Designing a minibinder for 2-hydroxychromene-2-carboxylate isomerase

The site on this isomerase from Pseudomonadota poses a problem of mixed chemistry. Acidic and basic side chains lie among aromatic rings and aliphatic patches, many on loops, so a binder must cover nonpolar surface while accommodating charges of both signs.

Target sequence: MKTIDCYYSVRSVYAYFGAPRITALAERFGRRLRHRPIDLSQVVPAAGSLPFAQRSPTLRDYQFGRELERWSEWLGMPVILEPVHHYGDRDLPSGLLLAAQDAGVDVDALSAAMLTALWRDDRDIADRAVLAQIAHEVGIDAAPLLERALHPDVQAEFAACTADAIRLGVLGSPTYVVDGELFYGQDRLMFVERQLERPFGRGTTAA

Starting binder, 78 residues: SAVIRLDPAETARKILKRPELSPEIRKKLRKALAAFLAERKAAGAEDGEGDGTPELRAADEELRRVLREAIYENDGAV

Modelled complex:
Amino acid sequence: MKTIDCYYSVRSVYAYFGAPRITALAERFGRRLRHRPIDLSQVVPAAGSLPFAQRSPTLRDYQFGRELERWSEWLGMPVILEPVHHYGDRDLPSGLLLAAQDAGVDVDALSAAMLTALWRDDRDIADRAVLAQIAHEVGIDAAPLLERALHPDVQAEFAACTADAIRLGVLGSPTYVVDGELFYGQDRLMFVERQLERPFGRGTTAA
Amino acid sequence: SAVIRLDPAETARKILKRPELSPEIRKKLRKALAAFLAERKAAGAEDGEGDGTPELRAADEELRRVLREAIYENDGAV
């Protein structure tokens, strides 16, 4: 089964907004989602973009203020604009996601539940006990997966997701990759759909 | 459907407990929190009823801007 590769931060609000639609697209077109959690603190500067703290107040208010309000209303998805728990260890939740994917459990449900837990409920997804609860809520036995989440093999896989993102030219989170073509943003899912139906043509040298 | 806004003062107090918060952001957050609390008290809006005064609304928006700086400080979120 062909995949759609999803490069995203486990803490990304825009990955939260995109998760239901990319999951539905994968099902509709007979694709498997391949989850590729990334460290945005490495990816964004490598792409030549500014970390949030270095952007102008105007840009920050637009991207992470008013736009969040509009997307929440448009999608019917509740969102906390200023969650307390958007910080902390990303190694554990990213490792849990990869361990779940490697084990062949419902990683799509786990991913959506982790994003929802942060952005709707302000739950601490850096906390082991909280992650175990989230997994249980979607019918996943978390104990063996959490034991593996910080294992050197799984953490090397997390680092490889970040390194692969940089090598591929991922600009930020989420980025969806369909047959080698990158689509940056949950607001480009109409292009993802079109690519799944019929790949975009590429420009050619004029004859 | 509904945007969720937590109490910004409670959020700020919790974030100020983070040991890794940079001194620059910590100073800005303390200043914005103090200004918000002063305007909330002056407006008689300490229980969260209504929008209060234009000054309270401005202090609320400034506090929320600084909260976003703190929330995203070490994350390249886009």
């Amino acid at each position: 089964m062909k995949t759609i590769d999803c490069y995203y931060s486990v803490r990304s609000v825009y990955a939260y907004f995109g998760a239901p639609r990319i999951t539905a697209l994968a099902e509709r077109f007979g694709r498997r989602l391949r989850h590729r959690p990334i460290d945005l603190s490495q990816v964004v500067p490598a792409a030549g973009s500014l970390p949030f703290a270095q952007r102008s107040p105007t840009l920050r208010d637009y991207q992470f203020g008013r736009e969040l309000e509009r997307w929440s209303e448009w999608l019917g998805m509740p969102v906390i604009l200023e969650p307390v728990h958007h910080y902390g260890d990303r190694d554990l939740p990213s490792g849990l996601l990869l361990a779940a994917q490697d084990a062949g459990v419902d990683v799509d449900a786990l991913s959506a539940a982790m994003l929802t837990a942060l952005w709707r409920d302000d739950r601490d997804i850096a906390d082991r006990a909280v992650l175990a609860q989230i997994a249980h809520e979607v019918g996943i036995d978390a104990a063996p997966l959490l034991e593996r989440a910080l294992h050197p093999d799984v953490q090397a896989e997390f680092a490889a997701c970040t390194a692969d993102a940089i090598r591929l030219g991922v600009l930020g989170s989420p980025t969806y990759v369909v047959d080698g073509e990158l689509f940056y943003g949950q607001d480009r899912l109409m292009f993802v759909e079109r690519q799944l139906e019929r790949p975009f043509g590429r420009g050619t040298t004029a004859a | 459907s509904a945007v969720i806004r937590l109490d910004p003062a409670e959020t700020a107090r919790k974030i100020l407990k983070r040991p890794e918060l940079s001194p620059e952001i910590r100073k800005k957050l303390r200043k914005a929190l103090a200004a918000f609390l002063a305007e909330r008290k002056a407006a008689g809006a300490e229980d969260g009823e209504g929008d209060g005064t234009p000054e309270l609304r401005a202090a609320d928006e400034e506090l929320r801007r600084v909260l976003r700086e703190a929330i995203y400080e070490n994350d390249g979120a886009v």

All structures and binding effects described here are computed, and none is measured in a laboratory. Each mutant is built from, and compared with, the template, meaning the best design so far. Replacements are always in the binder.

1. Binder D75 forms a salt bridge with target R11 and a hydrogen bond with target H86. What does D75E do? The score is essentially unchanged, and the template stays. The longer acid keeps the salt bridge and still rests against H86, though the hydrogen bond goes, as do some contacts elsewhere, including those of binder A77 with target R55 and F64. Keeping the charge may be enough here.

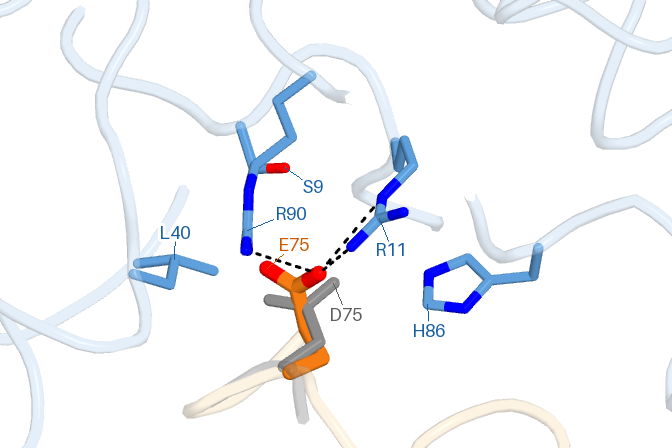
D75E near target R11, H86 and R90, with the old side chain gray, the new one orange and target residues blue. Throughout, dashed lines are the polar contacts of just the one model drawn; some don't hold up in repeat predictions, and the text doesn't count them.

2. Binder K14, in the first helix, lies against target V84. How does K14G fare? It is inferior by the score and is dropped. Glycine hardly reaches V84, and binder L6 loses contact with target D122. The hydrocarbon stem of lysine probably helps cover the valine, and glycine may also loosen the helix.

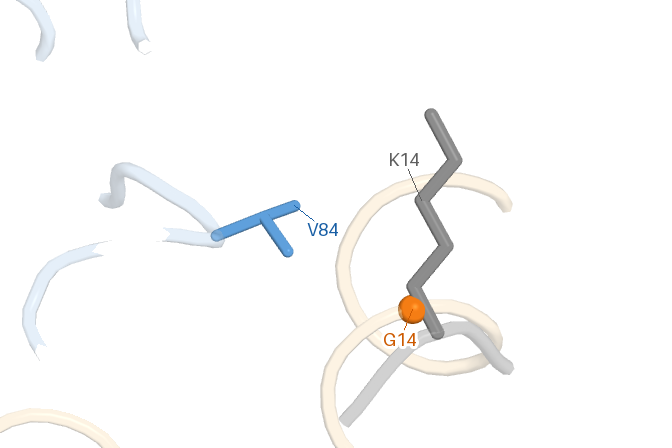
K14G beside target V84.

3. Binder R18 contacts target Y87, and binder L67 contacts target E82. Binder E73 grazes target A53, while binder G76 grazes target L40, V44, P51 and R55. What follows from R18L+L67R+E73K+G76A? The modelled interface deteriorates sharply, so the template stands. L18 still meets Y87, R67 adds a salt bridge to E82, K73 settles against A53, and A76 only brushes target F52. Elsewhere, binder I4 gains contacts but loses its backbone hydrogen bond to target L81, and binder R64 stops lying against E82. No single replacement can be blamed, but an added salt bridge clearly does not guarantee a gain.

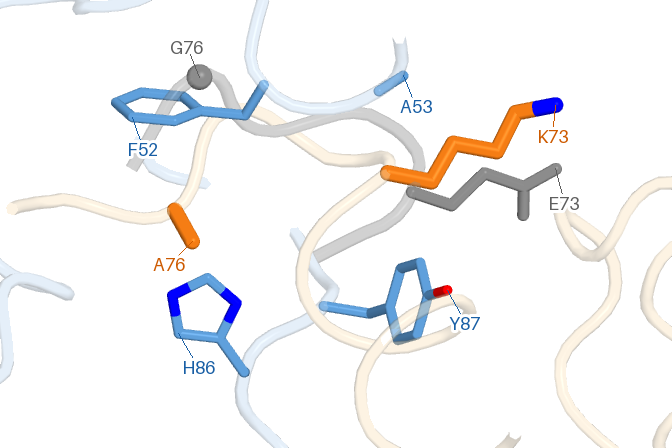
G76A and E73K near target F52, A53, H86 and Y87, with the old binder superimposed on the new pose.

4. Binder R5, in the N-terminal loop, touches target L81 and forms a salt bridge with target E82. What is the effect of R5Y? The modelled interface improves, and this mutant becomes the template. Y5 gives up those contacts and hydrogen-bonds to target E69. Binder V3 gains a backbone hydrogen bond to target S72, and binder I4 reaches target P78 and R120, although its backbone bond to L81 is among several losses. The loop seems to find a better seat, and the old salt bridge may be dispensable because binder R64 and R68 also pair with E82.

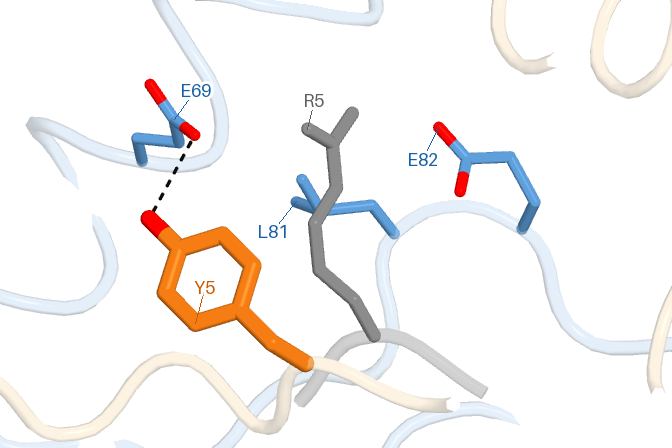
R5Y among target E69, L81 and E82.

5. Binder R64, in the third helix, lies along target E82 and pairs with its charge. How does R64L compare? The score rates it inferior, and R64 stays. Leucine makes only glancing contact with E82, and binder A77 loses target F52. A shorter, uncharged side chain probably cannot stand in for the salt bridge.

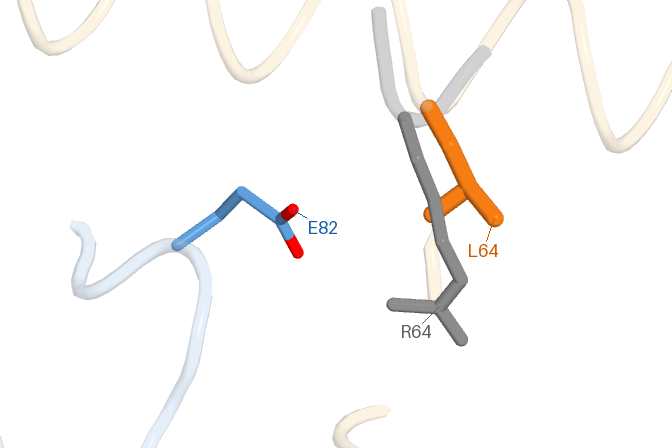
R64L next to target E82.

6. Binder E20, in a loop, rests against target Y87. What happens with E20S? The score holds level, and the template is retained. S20 hydrogen-bonds to Y87, and the backbone of binder N74 bonds to target R90. These bonds bring no net benefit, perhaps because water competes well for such polar groups.

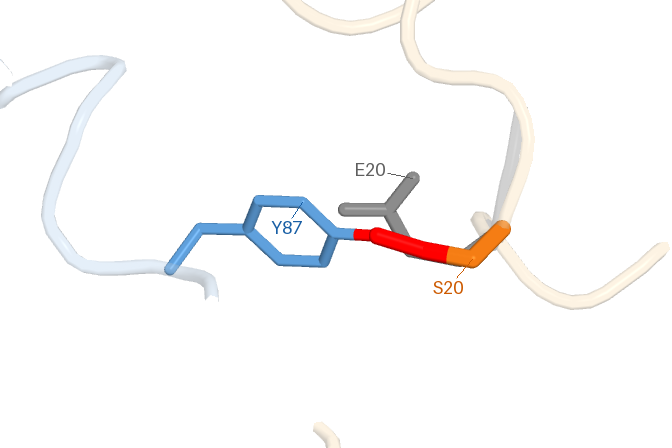
E20S beside target Y87.

7. Binder Y72, in the third helix, sits among target F52, F64 and H86. What does Y72M bring? The mutant is far inferior by the score and is discarded. Methionine reaches F52, F64 and target R60 but not H86. Binder I15, D75 and A77 also lose their packing with target V84, H86 and F52, respectively. A broad, rigid ring likely fills this aromatic cluster and steadies its neighbours in a way that a flexible chain cannot.

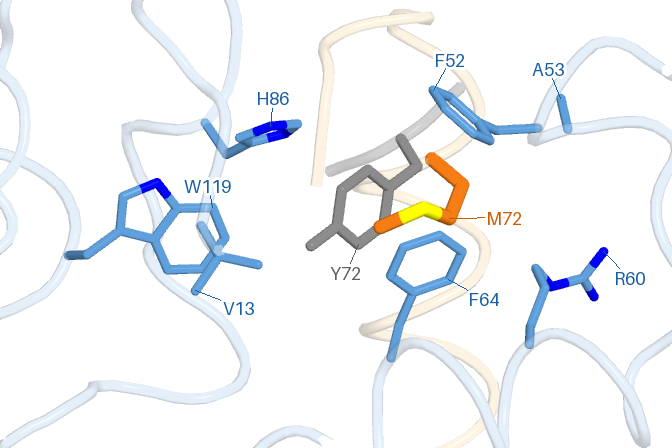
Y72M with target F52, R60, F64, H86 and W119.

8. Binder A2, near the N-terminus, touches target G76. Where does A2P lead? It is superior by the score and takes over as the template. The proline ring contacts target S72, E73, G76 and M77, and binder Y5 now lies against target L81, though binder V3 loses its hydrogen bond to S72. Proline plausibly helps both by covering more surface and by stiffening a loose chain end.

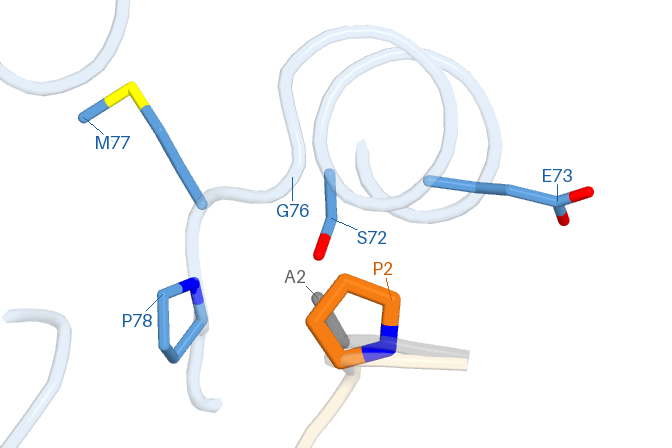
A2P against target S72, E73, G76, M77 and P78.

9. In this template, binder E20 only skims target Y87. What comes of E20D? The modelled interface is no better or worse, so E20 remains. The shorter aspartate makes fuller contact with Y87, but as with serine, a change here seems to carry little weight.

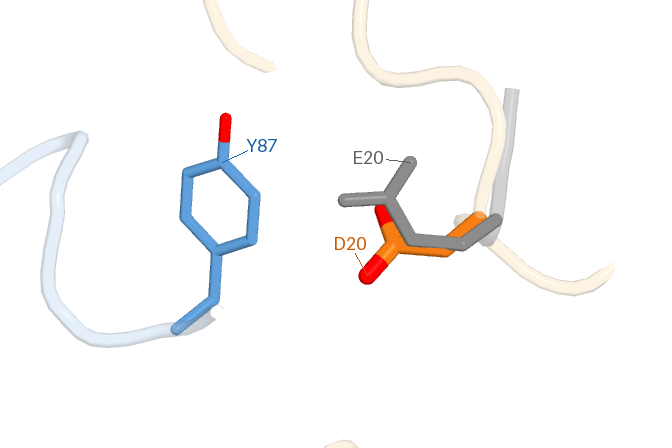
E20D beside target Y87.

10. Binder L6 contacts target I80, binder T11 contacts target V84, binder E20 skims target Y87, and binder R30 has no lasting target contact. How does L6K+T11V+E20D+R30K perform? It ties with the template and is not adopted. K6 keeps I80 and adds a salt bridge to target D122, V11 keeps V84, D20 meets Y87, and K30 stays out of contact. The combination is tolerated, though small gains and losses could be cancelling.

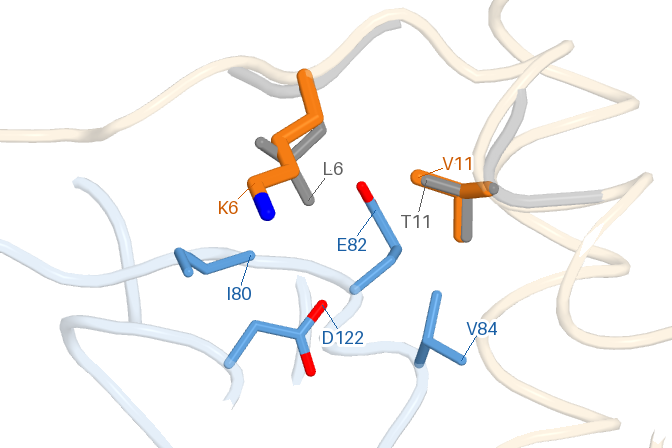
L6K and T11V near target I80, E82, V84 and D122.

11. Binder R64 still forms its salt bridge with target E82. What does R64E do? The modelled interface deteriorates, and arginine is kept. E64 places a negative charge close to E82, and binder Y5 loses target L81. Repulsion may contribute, but since neutral leucine also scores worse, the likely common cause is the missing salt bridge.

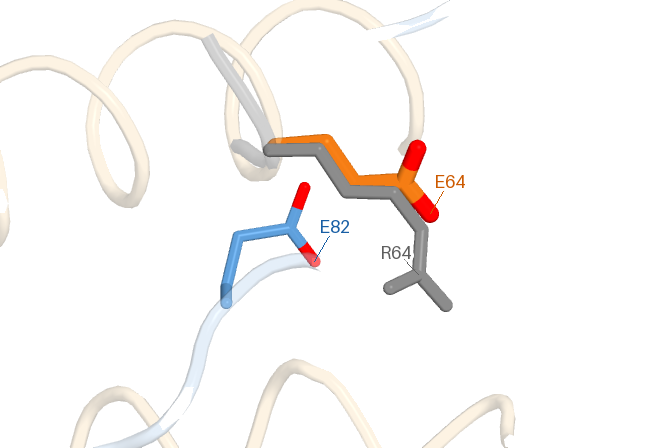
R64E next to target E82.

12. Binder T11, in the first helix, lies against target V84. What is the result of T11V alone? The score is about the same, leaving the template in place. Valine keeps the contact, while binder I71 loses target P83. Threonine and valine have similar branched shapes, which suggests that the hydroxyl matters little here.

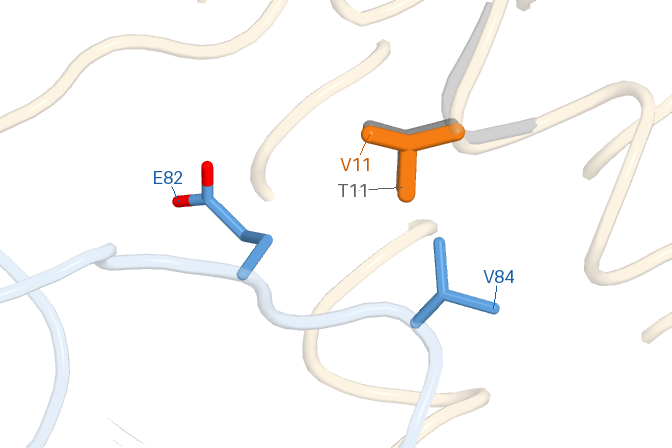
T11V near target E82 and V84.

13. Binder E20 skims target Y87, and binder A38 and A59 have no steady target partners. The binder's last residue, V78, lightly touches target L40, F64 and S173. How does E20D+A38K+A59L+V78S fare? By the score it is superior, and it becomes the template. D20 meets Y87, while K38 and L59 remain out of contact. S78 nestles against target G172 and hydrogen-bonds to the backbone of S173. The backbone of binder G76 bonds to target R55, and binder A77 regains target F52. Since E20D alone is neutral, a better anchored tail is an attractive explanation, but V78S is not tested alone, and K38 or L59 could act through the binder's fold.

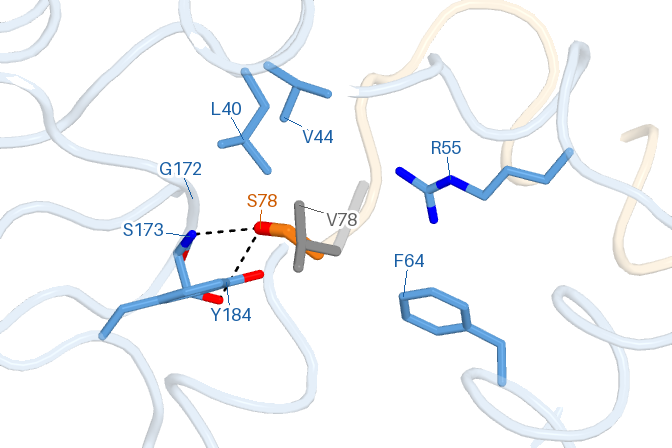
V78S with target L40, R55, F64, G172, S173 and Y184.

14. Binder R18, in a loop, rests against target Y87. What follows from R18E? The mutant scores as inferior and is set aside. E18 still touches Y87, and the backbones of binder D20 and L21 gain hydrogen bonds to it. However, D20 loses its packing there, and binder I4 loses target P78. The contacts do not clearly explain the result. Arginine may suit the aromatic ring better, or a new acid near D20 may disturb the loop.

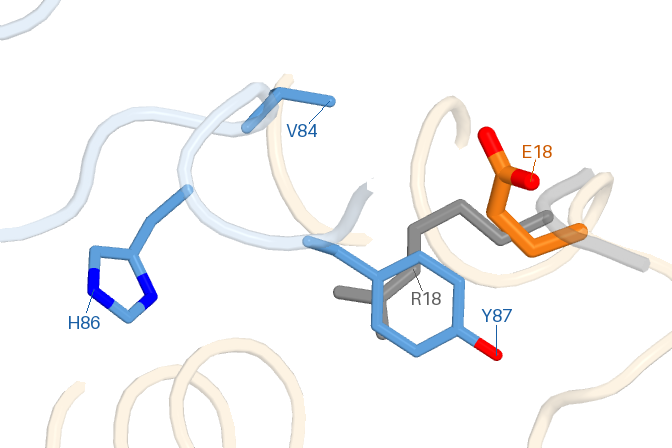
R18E near target V84, H86 and Y87.

15. Binder D20 contacts target Y87, and binder R64 pairs with target E82. Binder I71 touches target E82, P83 and H86, with a backbone hydrogen bond to H86. Binder A77 touches target F52 and F64, with a backbone bond to target R55. What does D20Y+R64P+I71V+A77G do? The modelled interface deteriorates greatly, and the template is kept. V71 preserves the isoleucine's contacts, but Y20 and G77 have no steady partners, and P64 scarcely meets E82. Binder G76 loses its bond to R55, and binder S78 loses target G172. Although binder R57 now pairs with E82, the lost R64 bridge, a proline within a helix and a loosened tail could all contribute, and their shares cannot be separated.

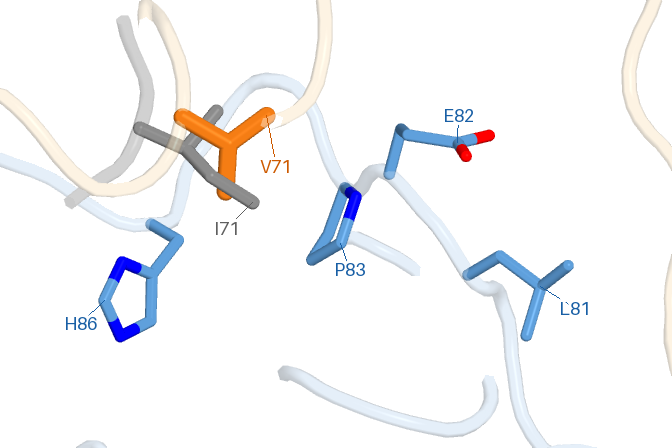
I71V beside target L81, E82, P83 and H86.

The best design overall is mutant 13, which carries A2P+R5Y+E20D+A38K+A59L+V78S. It is far superior to the start by the score, and its interface is predicted with confidence.

Final binder: SPVIYLDPAETARKILKRPDLSPEIRKKLRKALAAFLKERKAAGAEDGEGDGTPELRALDEELRRVLREAIYENDGAS

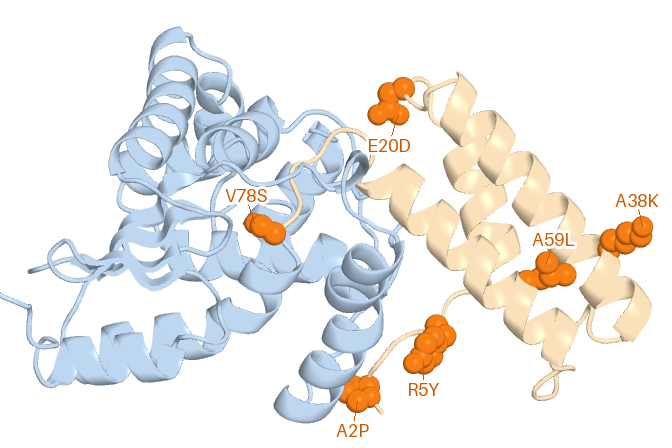
The final complex, with the target pale blue, the binder pale orange and side chains that differ from the start shown as orange spheres.

For this target, the predictions favor an aromatic ring at binder position 72, among target F52, F64 and H86, and arginine at binder position 64, facing target E82. Binder R65, R68 and E69, never varied, supply further salt bridges to target D61, E82 and R60. At the N-terminus, the predictions favor proline at position 2 and tyrosine at position 5, flanking the backbone pairing of binder I4 with target V79. They also prefer binder K14 over glycine against target V84, and binder R18 over glutamate against target Y87. A small polar residue at binder position 78, near the backbone of target S173, is promising but supported only in combination.

There appears to be latitude for either acid at binder position 75, threonine or valine at 11, and glutamate, aspartate or serine at 20. The predictions argue against trading the ring at 72 for a flexible chain, removing or reversing the charge at 64, and assuming that any added salt bridge or hydrogen bond is an improvement.